# Designing an antibody against a MaoC-like protein

An arginine on a surface loop, flanked by asparagine and glutamine, marks this site on a bacterial MaoC-like domain-containing protein. The binder is an antibody Fv. All structures and binding outcomes here come from computation, not experiment.

Target sequence: MNGMSKQVYYEDIQIGYTLPVLIKHPTPRQLVMWAGASGEFSEMHYDKDFALRMGFPGIIVHGMLMASFLAQLITNWMGECGNLKKIKTVNRQFVLVDQEIYCNGKVIEKYEKDNEHLIKFEIWVEDQKRERCVTGEAIVSLTSQEMN

Starting design: VH: QVQLQQSDAELVKPGASVKISCKASGYSFTEFAMHWVKQKPEQGLEWIGYIDPEDGEAKYNEKFKGKATLTADKSSSTAYMQLNSLTSEDSAVYFCKMDEFLYWGQGTTLTVSS VL: DIVMTQSQKFMSTSLGNRVSVTCKASQNVGSNLAWFQQKPGQSPKTLIYSASTRFSGVPDRFTGSGSGTDFTLTINNVQSEDLAEYFCQQDYDYPLTFGGGTKLEIK

Predicted structure:
């Protein structure tokens, strides 16, 4: 499946372009794997009693795991020759483990700086109620398509 | 056992400044924004703004820009709100609040009296 | 700014009754709505978030419903300890805004 990468060129992208939605379903096992890889061992991500005492109805997904899904949304799209230069997110609402979420992106700015061709995205994660649980921005450099 | 412990009540003169503290315990301080809310009898609740303790960035209600300054100290797990150029209209109870709706501090009563 | 309106400032009821507190947003806020309870002399406590999700430790007799612009907090089997003021708050957009509050009296 991954052998069918398409190169995305700067000239092909217009403001308002929307990325294909990336659907994720964070499981308890995935949260454990993320904690081990990232070092984020706050108890609300694996200890249900702790999460309940904090007022959550259950275990919640790491904010940075959701940010990593948004990074994946971008990198899956941009191809091998693109570069994710910056990603910044704000957690607006928690996500319970075992809930389906939807990662979205939309081009809001296109510009050149320091010989780089840059695309700025508005990015966000939605839950099943279409509430934005994470919002943010990302900046990607793309290859320019030149005439041969 | 999340706790937000606010500093004691303040009695101050008009024109002064005050700094109210909110010490967090029982959770990872940098994972949640700290919000501030003003409550006056008969006027209800007003959102002042938040501070993101991870990067120190704040967002303010336009009504409180120039009046309030929000900061946070990661090492002490404490958020601060400074109120400047105090008038009688600033007399209120001020709450810190974990995230947009999770836990509230006990409140700090500010009285501005000439 | 999004205006949150609680049309009833005062409500009176008897023990065991069902009461509904309403909240209306001036624009669509989806499910980005919380309910708080403030008992006399105390700080607010969270009852409901995301319009219908009970906060941990909140009794089942409290339920939230609605989406978009019209929201309801329903208290079934009202108990004497439910004497409080109830506020809605939208968290859809900044600035966060609160309803004016509804004071519940228990006969």
């Amino acid at each position: 499946m991954n052998g069918m990468s398409k190169q995305v060129y700067y000239e092909d992208i217009q403001i308002g372009y929307t990325l294909p939605v990336l659907i994720k379903h964070p499981t308890p096992r995935q949260l454990v794997m993320w904690a081990g890889a990232s070092g984020e061992f706050s108890e609300m991500h694996y200890d249900k009693d702790f999460a309940l005492r904090m007022g959550f109805p259950g275990i919640i997904v790491h904010g940075m795991l959701m940010a990593s899904f948004l990074a994946q949304l971008i990198t899956n799209w941009m191809g091998e020759c693109g570069n994710l230069k910056k990603i910044k997110t704000v957690n607006r609402q928690f996500v319970l483990v075992d809930q389906e979420i939807y990662c979205n992106g939309k081009v809001i700015e296109k510009y050149e700086k320091d010989n780089e061709h840059l695309i700025k995205f508005e990015i966000w994660v939605e839950d099943q109620k279409r509430e934005r649980c994470v919002t943010g921005e990302a900046i990607v450099s793309l290859t320019s398509q030149e005439m041969n | 056992q999340v706790q937000l412990q606010q500093s004691d009540a303040e009695l101050v003169k008009p024109g002064a400044s005050v700094k109210i503290s909110c010490k967090a315990s029982g959770y990872s301080f940098t994972e949640f924004a700290m919000h501030w809310v003003k409550q006056k009898p008969e006027q209800g609740l007003e959102w002042i703004g938040y501070i993101d303790p991870e990067d120190g960035e704040a967002k303010y209600n336009e009504k409180f820009k120039g009046k309030a300054t929000l900061t946070a100290d990661k090492s002490s797990s404490t958020a601060y709100m400074q109120l400047n150029s105090l008038t009688s209209e600033d007399s209120a109870v001020y709450f810190c609040k974990m995230d947009e709706f999770l836990y509230w501090g006990q409140g700090t009563t500010l009285t501005v009296s000439s | 700014d999004i205006v949150m309106t609680q049309s009833q400032k005062f409500m009176s009821t008897s023990l065991g009754n069902r009461v509904s507190v309403t909240c209306k947003a001036s624009q669509n806020v989806g499910s980005n709505l919380a309910w708080f309870q403030q008992k006399p002399g105390q700080s607010p406590k969270t009852l409901i978030y995301s319009a219908s999700t009970r906060f941990s430790g909140v009794p089942d007799r409290f339920t939230g419903s609605g989406s978009g612009t019209d929201f309801t907090l329903t208290i079934n089997n009202v108990q004497s300890e439910d004497l409080a003021e109830y506020f809605c708050q939208q968290d859809y957009d900044y600035p966060l805004t609160f309803g004016g509050g509804t004071k519940l009296e228990i006969k």

Binder residues carry H: for the heavy chain or L: for the light, and target residues have no prefix. Numbering is sequential along each chain.

At the start, H:E100 and L:Y94 meet R92, while H:F101 and L:Y49 lie against F94. H:V2, H:Y27 and H:F32 gather around M54, and H:D55 pairs with K88. Each round mutates the current lead and is judged against it.

## S to N at position L:52 and F to L at position L:55

What do a longer polar residue and a smaller hydrophobic one do in CDR-L2? Predicted affinity is much higher, and this becomes the current lead.

Where serine only grazes K129, L:N52 hydrogen-bonds to it. L:S50 also switches its hydrogen bonding from Q93 to K129, and L:Y49 settles against Q93. L:L55 brushes G55 and F94, whereas phenylalanine packs against G55. Better engagement of K129 is a plausible cause, but the mutations' shares cannot be separated.

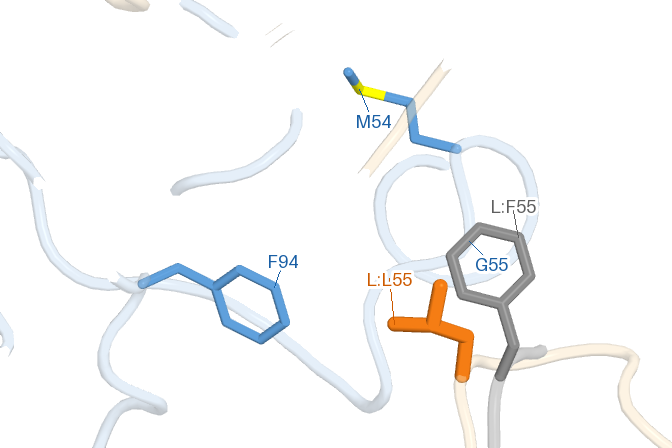
F to L at position L:55 near M54, G55 and F94, with the old side chain gray, the new one orange and target residues blue. Here and below, any dashes link polar atoms that lie close in one sampled model; the text follows the consensus of the predictions, so the two can differ.

## S to T at position L:50

How does an added methyl group fare in the same loop? The design is expected to be a weaker binder and is set aside.

L:S50 hydrogen-bonds to K129 and E131, but threonine merely skims Q93. Although it keeps a hydroxyl, its branch may prevent the same geometry. New hydrogen bonds from L:N32 to Q93 and E131 apparently do not compensate.

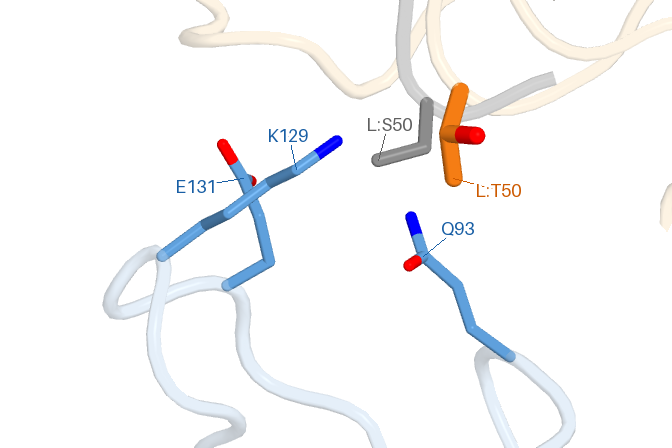
S to T at position L:50, with Q93, K129 and E131.

## E to K at position H:100 and R to I at position L:54

What follows from reversing a charge in CDR-H3 and removing one in CDR-L2? Predicted affinity is far lower, so neither mutation stays.

H:E100 forms a salt bridge with R92. Lysine reaches that residue's backbone but brings positive charge close to the arginine. Position L:54 has only a glancing contact with P57 either way. Repulsion replacing attraction is the likeliest explanation, though it is not tested alone.

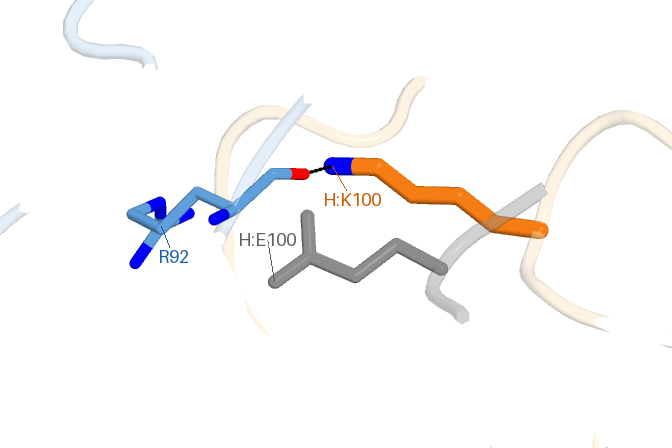
E to K at position H:100, beside R92.

## D to G at position H:99 and S to K at position L:31

How do glycine in CDR-H3 and lysine in CDR-L1 perform together? A weaker binder is expected, and the current lead stands.

L:S31 packs against E131 and hydrogen-bonds to it. Lysine hardly reaches that glutamate, showing that opposite charges do not guarantee a salt bridge. Glycine gives up the faint contacts of H:D99 with N91 and R92. This round cannot apportion the loss.

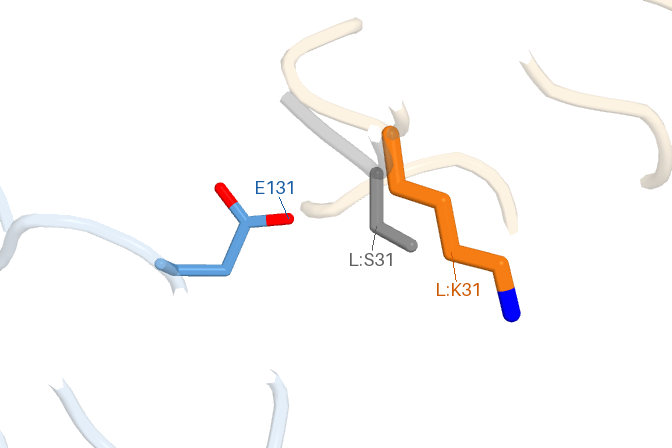
S to K at position L:31, beside E131.

## E to H at position H:31

What happens when histidine replaces this CDR-H1 acid? The design is expected to be a much weaker binder and is dropped.

H:E31 rests against H45 and hydrogen-bonds to it, despite the like charge of nearby E40. With histidine, the complex cannot be placed reliably. The ring may suit this space less well than a flexible carboxylate, but there are no dependable contacts to confirm that.

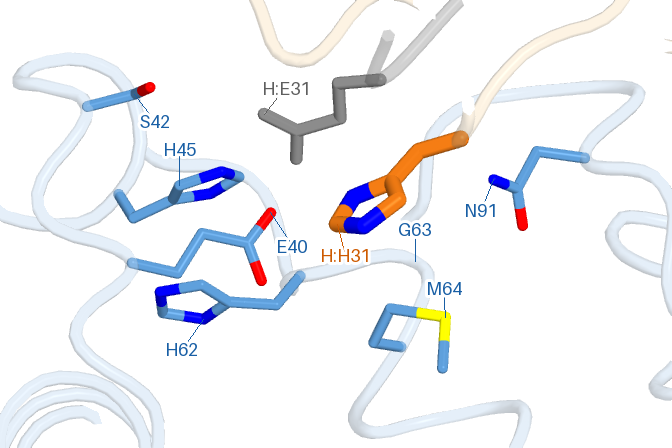
E to H at position H:31, among E40, S42, H45, H62, G63, M64 and N91.

## E to Q at position H:31 and L to F at position L:55

What about glutamine there, with the original phenylalanine restored in CDR-L2? Predicted affinity is far lower, and both are discarded.

The binding arrangement is again too uncertain to show what replaces the H:E31 contact with H45, or the light touch of L:L55 on G55 and F94. Glutamine keeps glutamate's shape without its charge, so the charge may matter, although phenylalanine could also contribute.

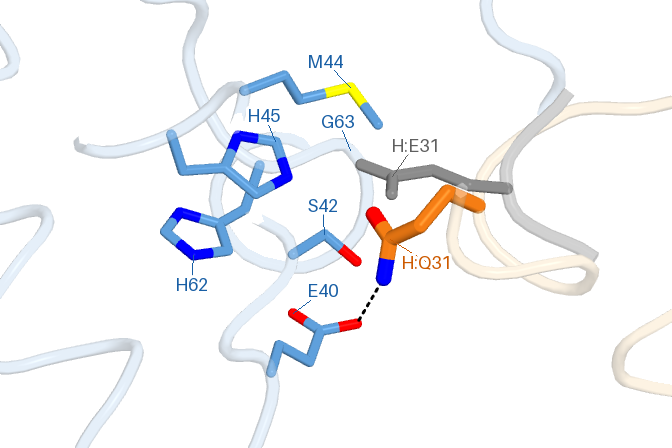
E to Q at position H:31, among E40, S42, M44, H45, H62 and G63.

## A to P at position H:33 and L to I at position H:102

How does the interface take a rigid residue in CDR-H1 and different branching in CDR-H3? The result is expected to be a stronger binder and becomes the current lead.

Leucine packs against F56, while H:I102 reaches both F56 and F94, a natural setting for a hydrophobic side chain. H:P33 lightly meets V90 and N91, where alanine has no consistent contact. Fuller packing, a stiffer loop or both could be responsible.

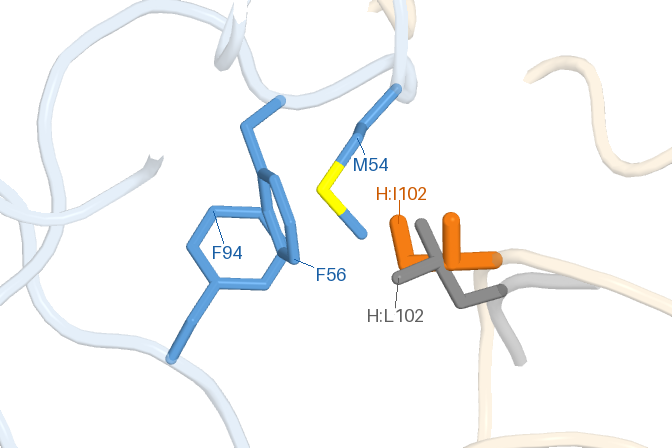
L to I at position H:102, with M54, F56 and F94.

## L to Q at position L:96

What does a polar amide do at this CDR-L3 position? Predicted affinity is lower, so leucine stays.

L:L96 only brushes R92, and glutamine makes no lasting target contact. However, R92 loses its salt bridge with H:E100 and its hydrogen bond with L:Y94. Leucine probably helps hold those partners in place.

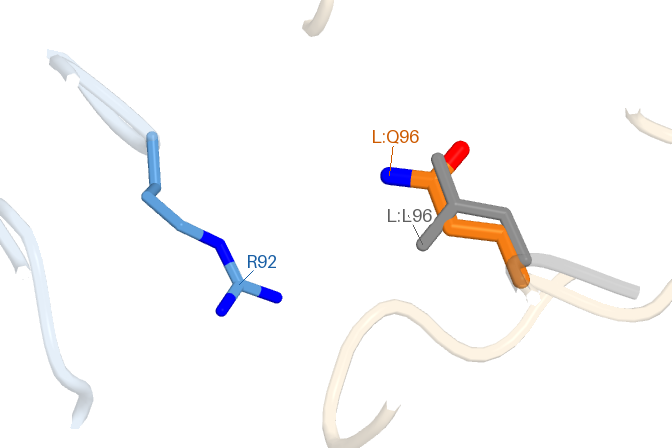
L to Q at position L:96, near R92.

## S to N at position H:28 and Y to F at position L:92

What comes of adding an amide to CDR-H1 and removing a hydroxyl from CDR-L3? Predicted affinity is about the same, and the current lead is retained.

H:N28 hydrogen-bonds to S42 through its own backbone, where serine makes only slight contact. Either aromatic residue at L:92 just skims R92. Both positions seem tolerant, unless their effects cancel.

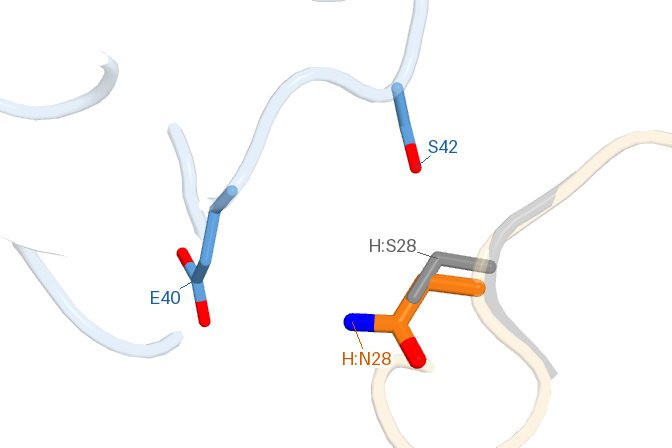
S to N at position H:28, with E40 and S42.

## N to Y at position L:32

How does an aromatic ring fare in CDR-L1? This variant is expected to be a weaker binder and is not kept.

Asparagine scarcely meets E131, whereas tyrosine packs against it and hydrogen-bonds to the R132 backbone. Meanwhile, L:Y49 loses its packing on Q93, which may outweigh those additions.

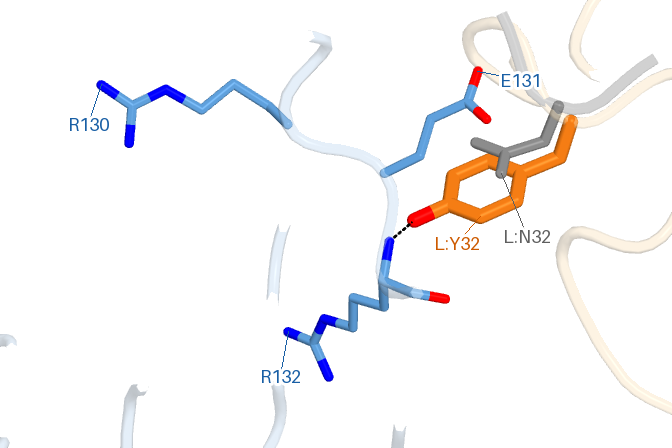
N to Y at position L:32, with R130, E131 and R132.

## Y to L at position L:49 and Y to R at position L:94

What is the effect of replacing tyrosines in the framework and CDR-L3? Predicted affinity is lower, and both tyrosines remain.

The broad ring of L:Y49 covers P57, Q93 and F94, but leucine reaches only F94. L:Y94 packs against R92 and hydrogen-bonds to it, while arginine makes no stable contact, perhaps because of like charge. L:S50 also loses hydrogen bonding to K129. Either mutation could explain the decline.

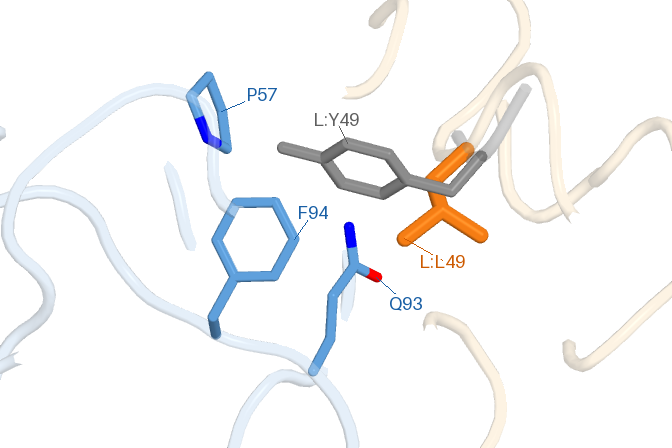
Y to L at position L:49, with P57, Q93 and F94.

## S to N at position L:50

How does asparagine compare with serine at this CDR-L2 position? It is expected to make a weaker binder, so serine stays.

The backbone hydrogen bond to K129 survives, but the side-chain bonds to K129 and E131 disappear, even as L:S31 and L:N32 bond to E131. Together with threonine, this suggests a spot suited to a small, unbranched hydroxyl.

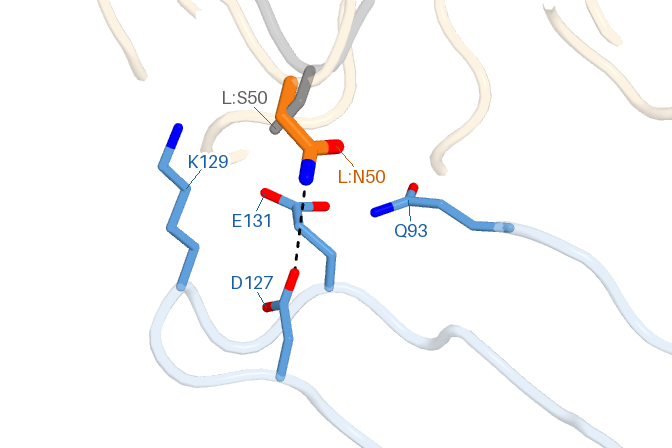
S to N at position L:50, with Q93, D127, K129 and E131.

## N to D at position L:52

What does a negative charge do further along CDR-L2? Predicted affinity is essentially unchanged, and asparagine is retained.

The hydrogen bond to K129 becomes a salt bridge. The added attraction may be offset by the cost of drawing charged groups away from water.

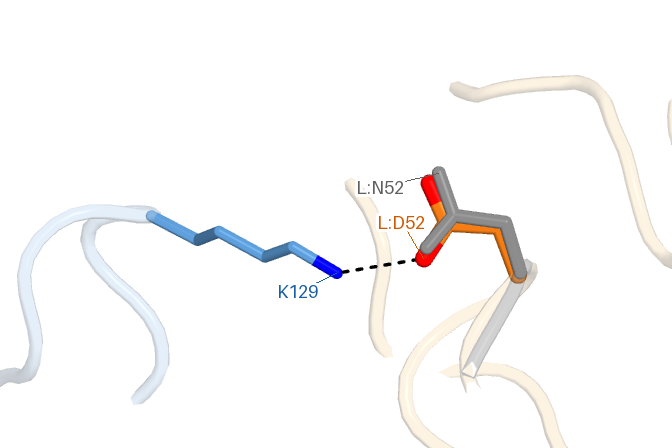
N to D at position L:52, beside K129.

## D to G at position H:99

What does this CDR-H3 glycine do by itself? Predicted affinity is higher, giving a new current lead.

Aspartate grazes N91, R92 and F94, and glycine has no regular target contact. Yet H:F32 and H:F101 now pack against F94, so removing the side chain may let these rings settle. H:E31 loses its hydrogen bond to H45, which thus appears dispensable. The earlier paired loss now points toward lysine at L:31, though the background differs.

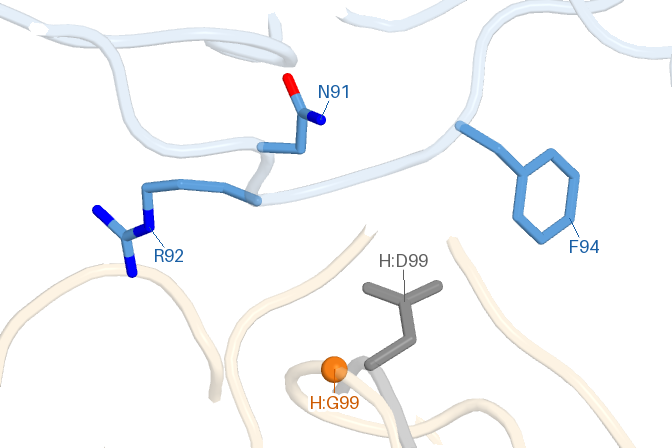
D to G at position H:99, near N91, R92 and F94.

## N to Y at position L:32, with H:G99 present

How does this CDR-L1 tyrosine behave in the changed background? The design is expected to bind about as well as the current lead and is not adopted.

Tyrosine again replaces a faint E131 contact with packing and a hydrogen bond to the R132 backbone. This time L:Y49 suffers no loss and H:Y27 gains packing on M54, which may explain the milder result.

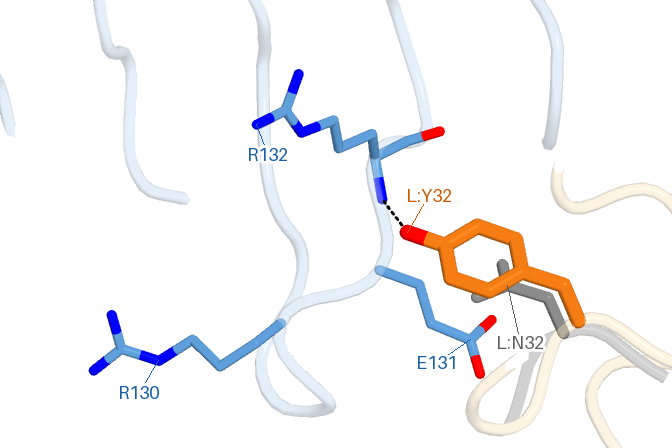
N to Y at position L:32, with R130, E131 and R132.

## Y to D at position L:94

What happens with an acid at this CDR-L3 position? A weaker binder is expected, so tyrosine stays.

Aspartate forms a salt bridge with R92 but gives up the ring's packing against it. The L:D91 backbone also loses its bond to R92, and H:F32 leaves I60 and F94. Since arginine also accompanies a decline here, the ring seems more useful than either charge.

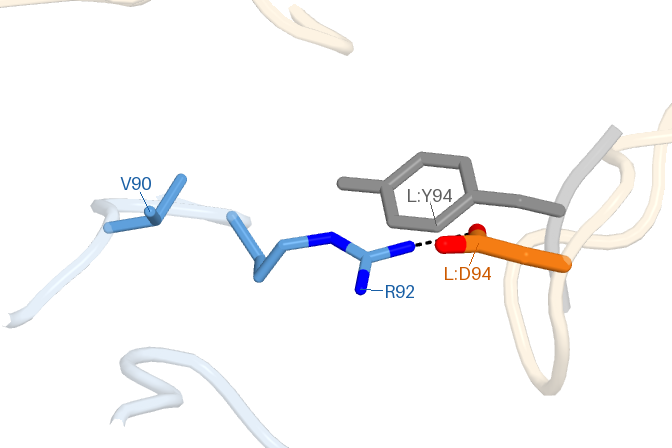
Y to D at position L:94, with V90 and R92.

## D to N at position L:91

What follows from neutralizing this CDR-L3 acid? The design is expected to be a stronger binder, and the mutation is kept.

Both residues hydrogen-bond to R92 through their backbone, and H:Y27 gains packing on distant M54. These contacts do not readily explain the improvement. Removing a charge that forms no salt bridge with the target may make burial easier.

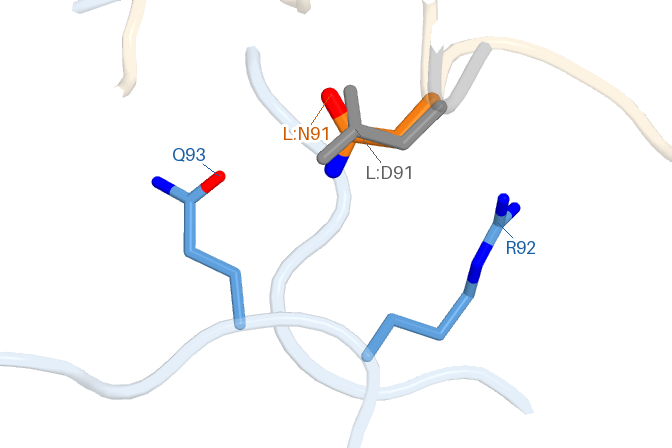
D to N at position L:91, with R92 and Q93.

## The final design

The best design carries H:P33, H:G99, H:I102, L:N52, L:L55 and L:N91. Its predicted affinity is much higher than the starting design's, and its interface is modelled with confidence.

Final design: VH: QVQLQQSDAELVKPGASVKISCKASGYSFTEFPMHWVKQKPEQGLEWIGYIDPEDGEAKYNEKFKGKATLTADKSSSTAYMQLNSLTSEDSAVYFCKMGEFIYWGQGTTLTVSS VL: DIVMTQSQKFMSTSLGNRVSVTCKASQNVGSNLAWFQQKPGQSPKTLIYSANTRLSGVPDRFTGSGSGTDFTLTINNVQSEDLAEYFCQQNYDYPLTFGGGTKLEIK

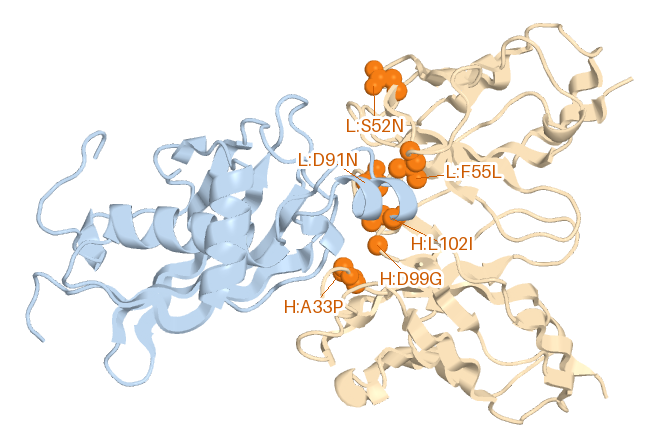
The final complex, with the target pale blue, the binder pale orange and side chains that differ from the start as orange spheres.

## What this target wants

Around R92, the predictions favor an acid at H:100, tyrosine at L:94, supporting leucine at L:96 and neutral asparagine at L:91. For the surface spanning F56, P57, Q93 and F94, they favor aromatic or hydrophobic residues at H:32, H:101, H:102 and L:49, with glycine at H:99.

K129 and E131 are best met by serine at L:50, with asparagine or aspartate at L:52. Glutamate is preferred at H:31, where it finally packs against M44 and bonds to the G63 backbone. H:D52 and H:D55 pair with K88, and H:V2 and H:Y27 cover M54, though these positions are untested.

The predictions argue against positive charge facing R92, larger side chains at L:50, replacing H:E31, and trading a well-packed ring for a salt bridge.